The target was a poly A polymerase head domain-containing protein from Desulfobacterales: MYLASLLTDPKFVQPVERFFHHADIRGALNLLQDRLPASARILVVGGALRNLFIEVLHGRAPVTRDIDIFVDGLDSGFPLGSLLQDQQFERTDLKGVRWYPRGLDLAYDIGVLADFLVIRHGHLEPIPENLLTGIDFSMNAILYDPQHQRLMERGCTAAIRDRMIDFNSRIIPDKRLMAYRILLMGHKTGFIFSEPVFQYVRNRLALETLTELKRLFTTKIGKTKAAIIMESYTRLCRFHSYENYRVAHHSDNKRG

The starting design was a 63-residue minibinder: MTKDEFLDIVFDFDYKYQVFETLDGEKIVVVIIPIENGQITLYTYFDAEAELVDIEPVVTYDN

The site centred on target residues R170 to D174, whose backbone paired with the binder's first strand and adjoining loop. Target L94, L117, I171, I172 and P173 formed a hydrophobic patch around binder F20, while a helix presented target R120 and H121 to the binder's other strands. All structures and effects on binding described here came from computational prediction, not laboratory measurement.

## Candidate 1: positions 23, 26 and 58

After L to Y at position 23, E to H at 26 and V to T at 58, the binder was predicted to hold the target more loosely than the parent sequence. Binder L23 had lain against target R170 and I172, with a backbone hydrogen bond to R170, while E26 and V58 made only glancing contacts. Disturbance at position 23 was plausible, but no reliable pose emerged to support it.

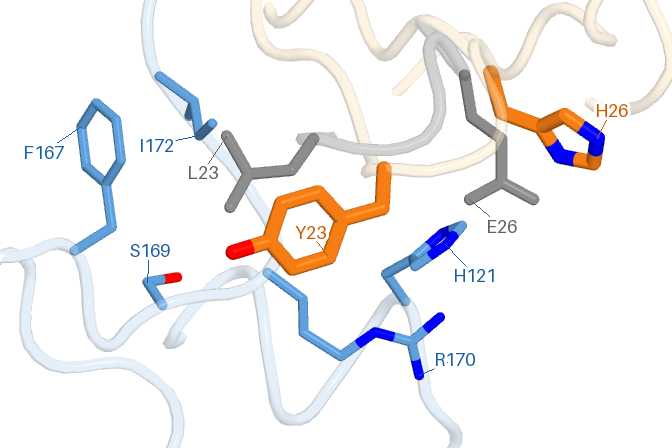
L to Y at 23 and E to H at 26 near target H121, R170 and I172, with old side chains gray, new ones orange and target residues blue. In every panel, a dashed line is a polar contact in that particular model; some don't hold up in repeat predictions, and the text doesn't count them.

## Candidate 2: positions 20, 45 and 60

With F to H at position 20, Y to L at 45 and T to S at 60, predicted affinity was about the same. Binder F20 had occupied the hydrophobic patch, Y45 had rested on target H121, and T60 was peripheral. The candidate could not be placed confidently, leaving this tolerance unexplained, and it was not carried forward.

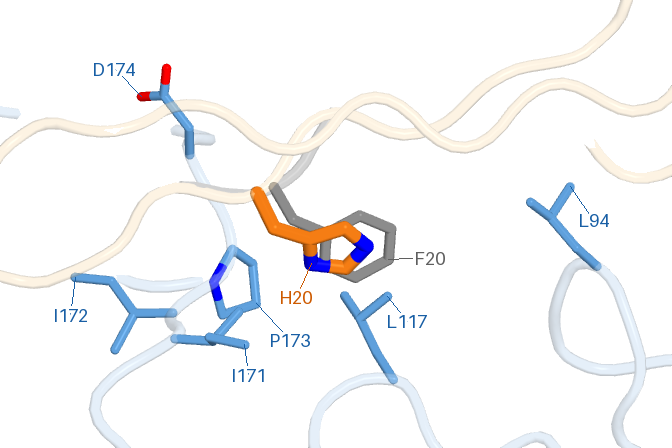
F to H at 20 among target L94, L117, I171, I172 and P173.

## Candidate 3: position 19

For V to I at position 19, computed binding was flat. Isoleucine added contact with target D174 and preserved the hydrogen bond between their backbones, which does not directly involve the side chain. The parent sequence was kept.

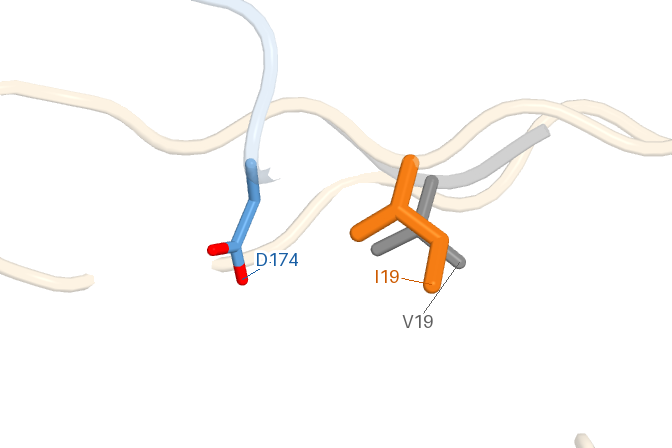
V to I at 19 beside target D174.

## Candidate 4: position 56

The mutation E to M at position 56 was predicted to be detrimental to binding. Binder E56 had formed a salt bridge with target R120, which neutral methionine could not supply. Losing that charge pair was the probable cause, although the new pose was uncertain.

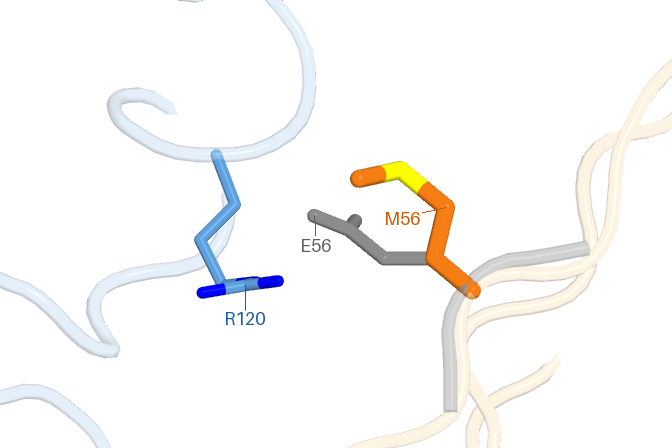
E to M at 56 beside target R120.

## Candidate 5: positions 20, 28 and 60

For F to L at position 20, I to W at 28 and T to W at 60, the forecast was worse binding. Binder F20 and I28 had both contacted target L117 and I171, whereas T60 hardly reached the target. Shrinking one side chain and enlarging its neighbour may have spoiled their shared fit, but there was no dependable pose to examine.

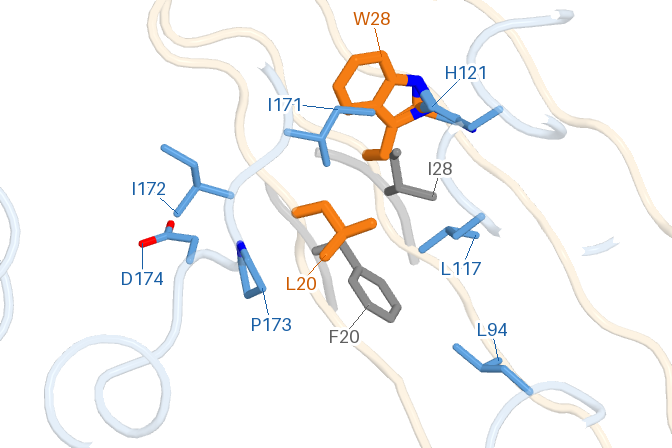
F to L at 20 and I to W at 28 near target L94, L117, H121 and I171.

## Candidate 6: position 56

After E to D at position 56, the modelled binder held on far more tightly than the parent sequence. Aspartate kept the salt bridge to target R120 with a side chain one methylene shorter. Elsewhere, binder Y43 gained a hydrogen bond to the backbone of target D115 and binder T60 met target P79, while binder Q18 and T41 lost their packing against target D93 and K95, respectively.

The shorter link may have let the sheet settle more favourably. This candidate became the parent sequence.

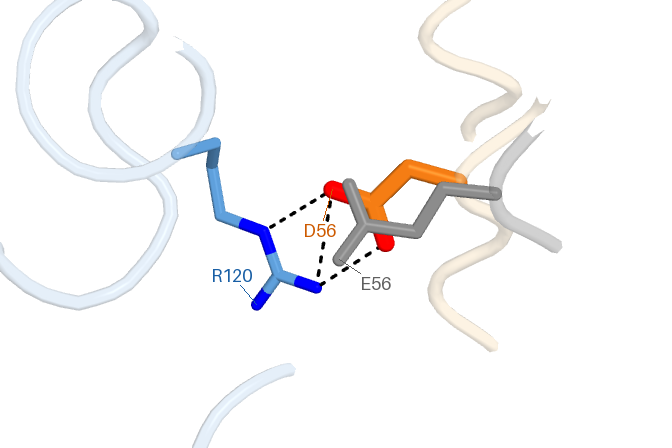
E to D at 56 beside target R120.

## Candidate 7: positions 20, 21 and 56

Following F to E at position 20, E to M at 21 and D to W at 56, predicted affinity was far lower. Binder F20 had faced hydrophobic residues, E21 had paired its backbone with target I172, and D56 had bridged to target R120. No trustworthy pose resulted. Putting a charge in the patch and removing the salt bridge were both likely penalties.

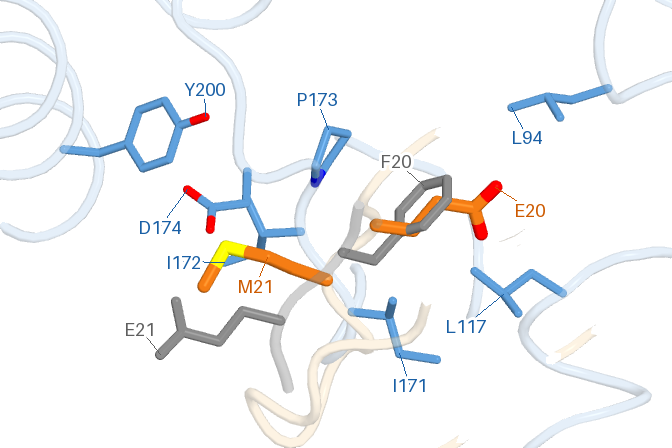
F to E at 20 and E to M at 21, overlaid on the parent pose near target L117 and I171 to D174.

## Candidate 8: positions 45, 61 and 62

For Y to F at position 45, Y to N at 61 and D to Y at 62, computed binding was up. Lacking the hydroxyl, binder F45 touched target R120 as well as H121. Binder Y62 traded a salt bridge with target R91 for packing against it, and position 61 still only grazed target P79.

Aromatic rings often sit well against arginine, so either new contact could have helped. All three mutations were carried forward.

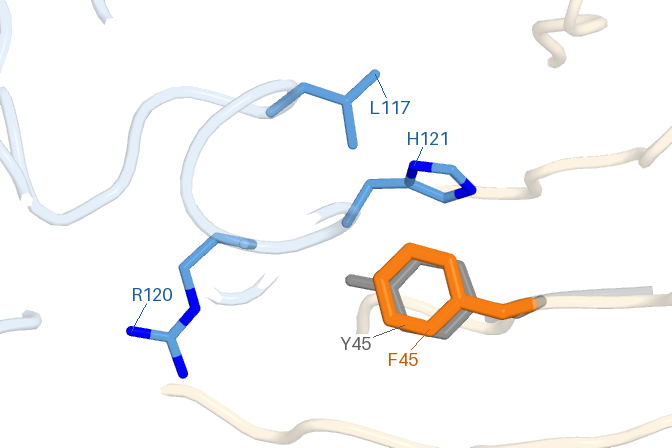
Y to F at 45 near target L117, R120 and H121.

## Candidate 9: positions 19, 32 and 39

Together, V to L at position 19, I to F at 32 and Q to K at 39 were predicted to benefit binding. Binder L19 kept the backbone bond to target D174 but no longer packed against it. The larger F32 reached target L94 as well as D93, as binder V30 drew back from L94. Binder K39 donated hydrogen bonds to the backbone of target T92 and D93, where glutamine had made no lasting contact.

A fuller grip on this target loop was a reasonable explanation, though no mutation was tested alone. All three entered the parent sequence.

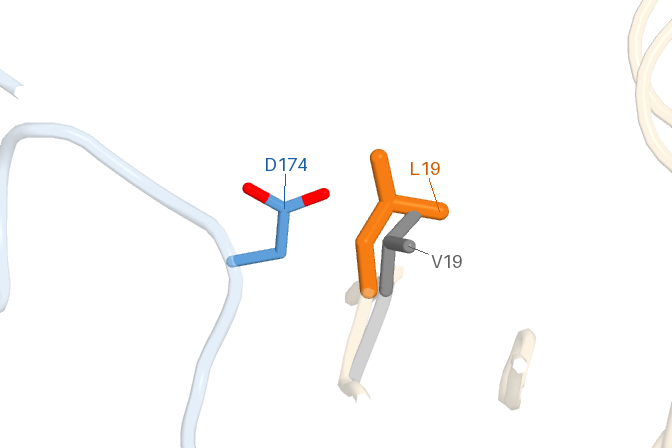
V to L at 19 beside target D174.

## Candidate 10: positions 22, 28 and 32

For T to N at position 22, I to N at 28 and F to I at 32, the prediction was much worse binding. Binder T22 had contacted target R170, I28 had lain against target H121 and I171, and F32 had covered target D93 and L94. Each mutation removed nonpolar surface, a possible cause that the unresolved pose could not confirm.

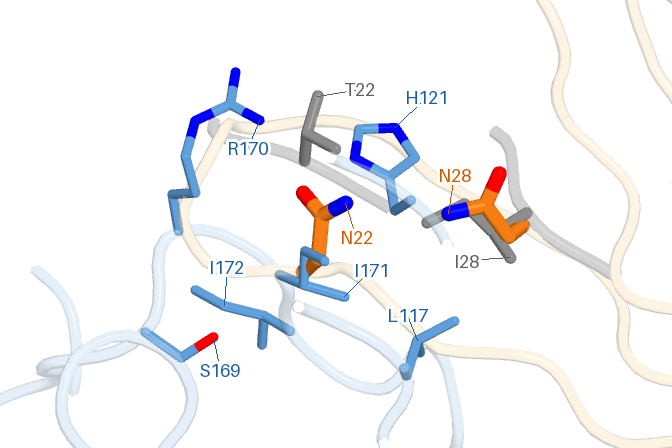
T to N at 22 and I to N at 28, overlaid on the parent pose near target H121, R170 and I171.

## Candidate 11: positions 20, 23 and 58

After F to I at position 20, L to E at 23 and V to L at 58, the binder was expected to hold on far more loosely. Binder F20 had spanned the hydrophobic patch and L23 had leaned on target R170, while V58 was marginal. Branched isoleucine may have fitted poorly in place of a flat ring, but the pose was uncertain and the other mutations could have contributed.

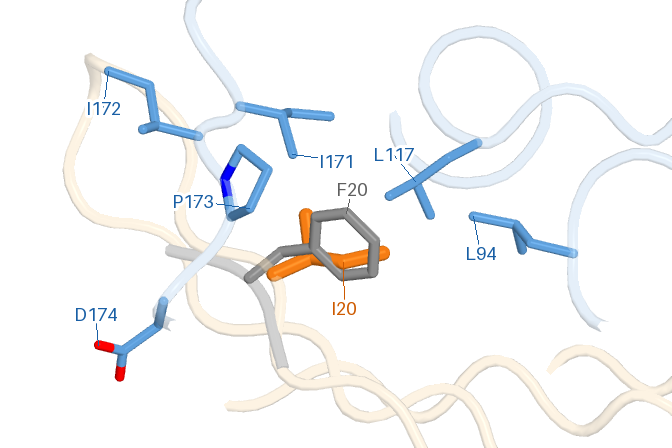
F to I at 20, overlaid on the parent pose among target L94, L117 and I171 to P173.

## Candidate 12: position 18

With Q to A at position 18, predicted affinity was far lower. Binder Q18 had rested against target L94, probably beyond the reach of alanine's methyl group. No reliable pose was found, and that contact alone did not readily explain so large a loss.

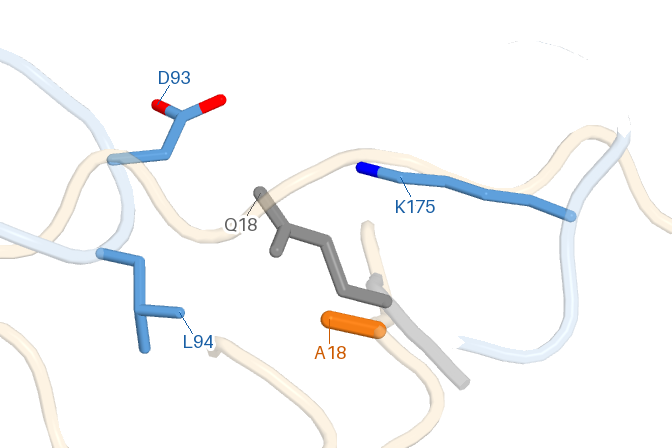
Q to A at 18, overlaid on the parent pose near target D93, L94 and K175.

## Candidate 13: positions 21, 30 and 43

For E to R at position 21, V to F at 30 and Y to N at 43, computed binding was sharply down. Binder Y43 had bonded to the backbone of target D115 while lying against L117 and R120. Asparagine was probably too short for both roles, and F30 may have crowded target L94 and L117. Any relief of repulsion between binder E21 and target D174 did not compensate, and the pose remained undetermined.

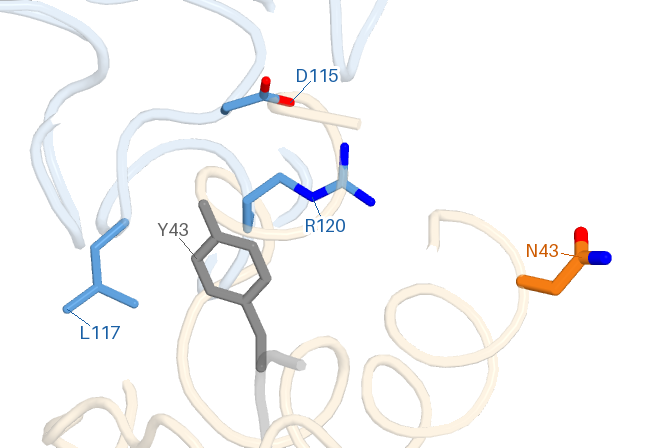
Y to N at 43, overlaid on the parent pose near target D115, L117 and R120.

## Candidate 14: position 28

The mutation I to Y at position 28 was predicted to be strongly detrimental. Tyrosine retained contact with target H121 and I171 and added a hydrogen bond to H121, while binder E21 gained a salt bridge to target R204. However, packing was lost between binder L23 and target R170, and between binder F45 and target R120. The bulkier ring apparently unsettled its surroundings at a cost the new polar contacts could not repay.

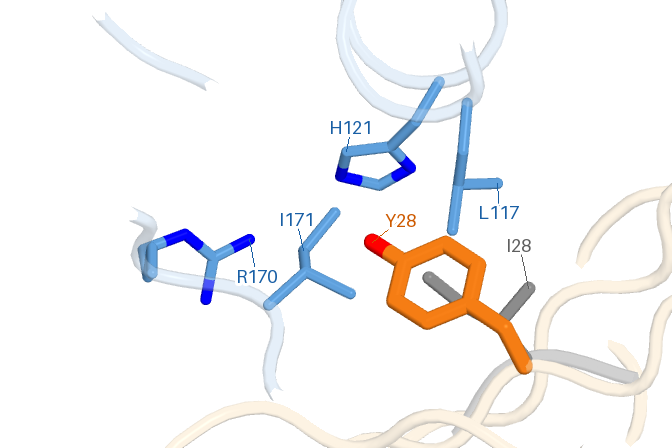
I to Y at 28 near target L117, H121, R170 and I171.

## Candidate 15: positions 16, 32 and 43

For K to R at position 16, F to L at 32 and Y to R at 43, the forecast was much worse binding. Binder R16 kept the salt bridge to target D93, and R43 preserved tyrosine's contacts. Binder L32, however, lost target L94, and binder F45 lost target R120, although E21 gained a bridge to target R204. Reduced packing and a positive charge beside target R120 could each have contributed.

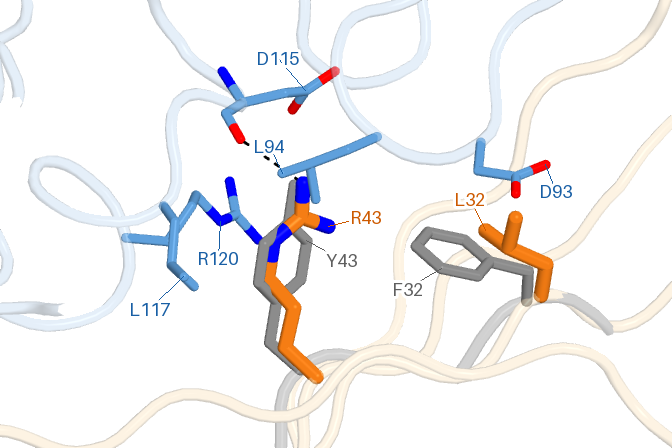
Y to R at 43 and F to L at 32 near target D93, L94, D115, L117 and R120.

## What the target favoured

Candidate 9 was the best design overall, with far better predicted binding than the start and a confidently modelled interface. It carried L19, F32, K39, F45, D56, N61 and Y62: MTKDEFLDIVFDFDYKYQLFETLDGEKIVVVFIPIENGKITLYTFFDAEAELVDIDPVVTNYN

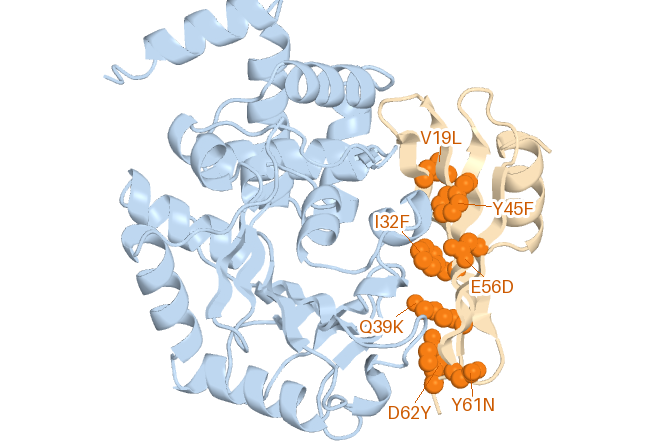
The final complex, with the target pale blue, the binder pale orange and side chains that differ from the start as orange spheres.

The predictions favoured backbone pairing from binder positions 19, 21 and 23 to target D174, I172 and R170, supported by F20 in the hydrophobic patch and a compact nonpolar residue at 28. Around target R120, they favoured a short acidic side chain at binder position 56, the clearest single gain, with aromatic rings at 43 and 45. Binder Q18, F32 and K39 held the target's T92 to L94 loop, and binder Y62 met target R91, although the evidence for the last three came from combined mutations.

The predictions argued against alanine at 18, tyrosine at 28 and loss of the acid at 56. Less directly, they disfavoured aliphatic or acidic replacements at 20 and removal of the ring at 32 or 43. Extra polar contacts brought no predicted advantage when the packing of binder F45 against target R120 was lost.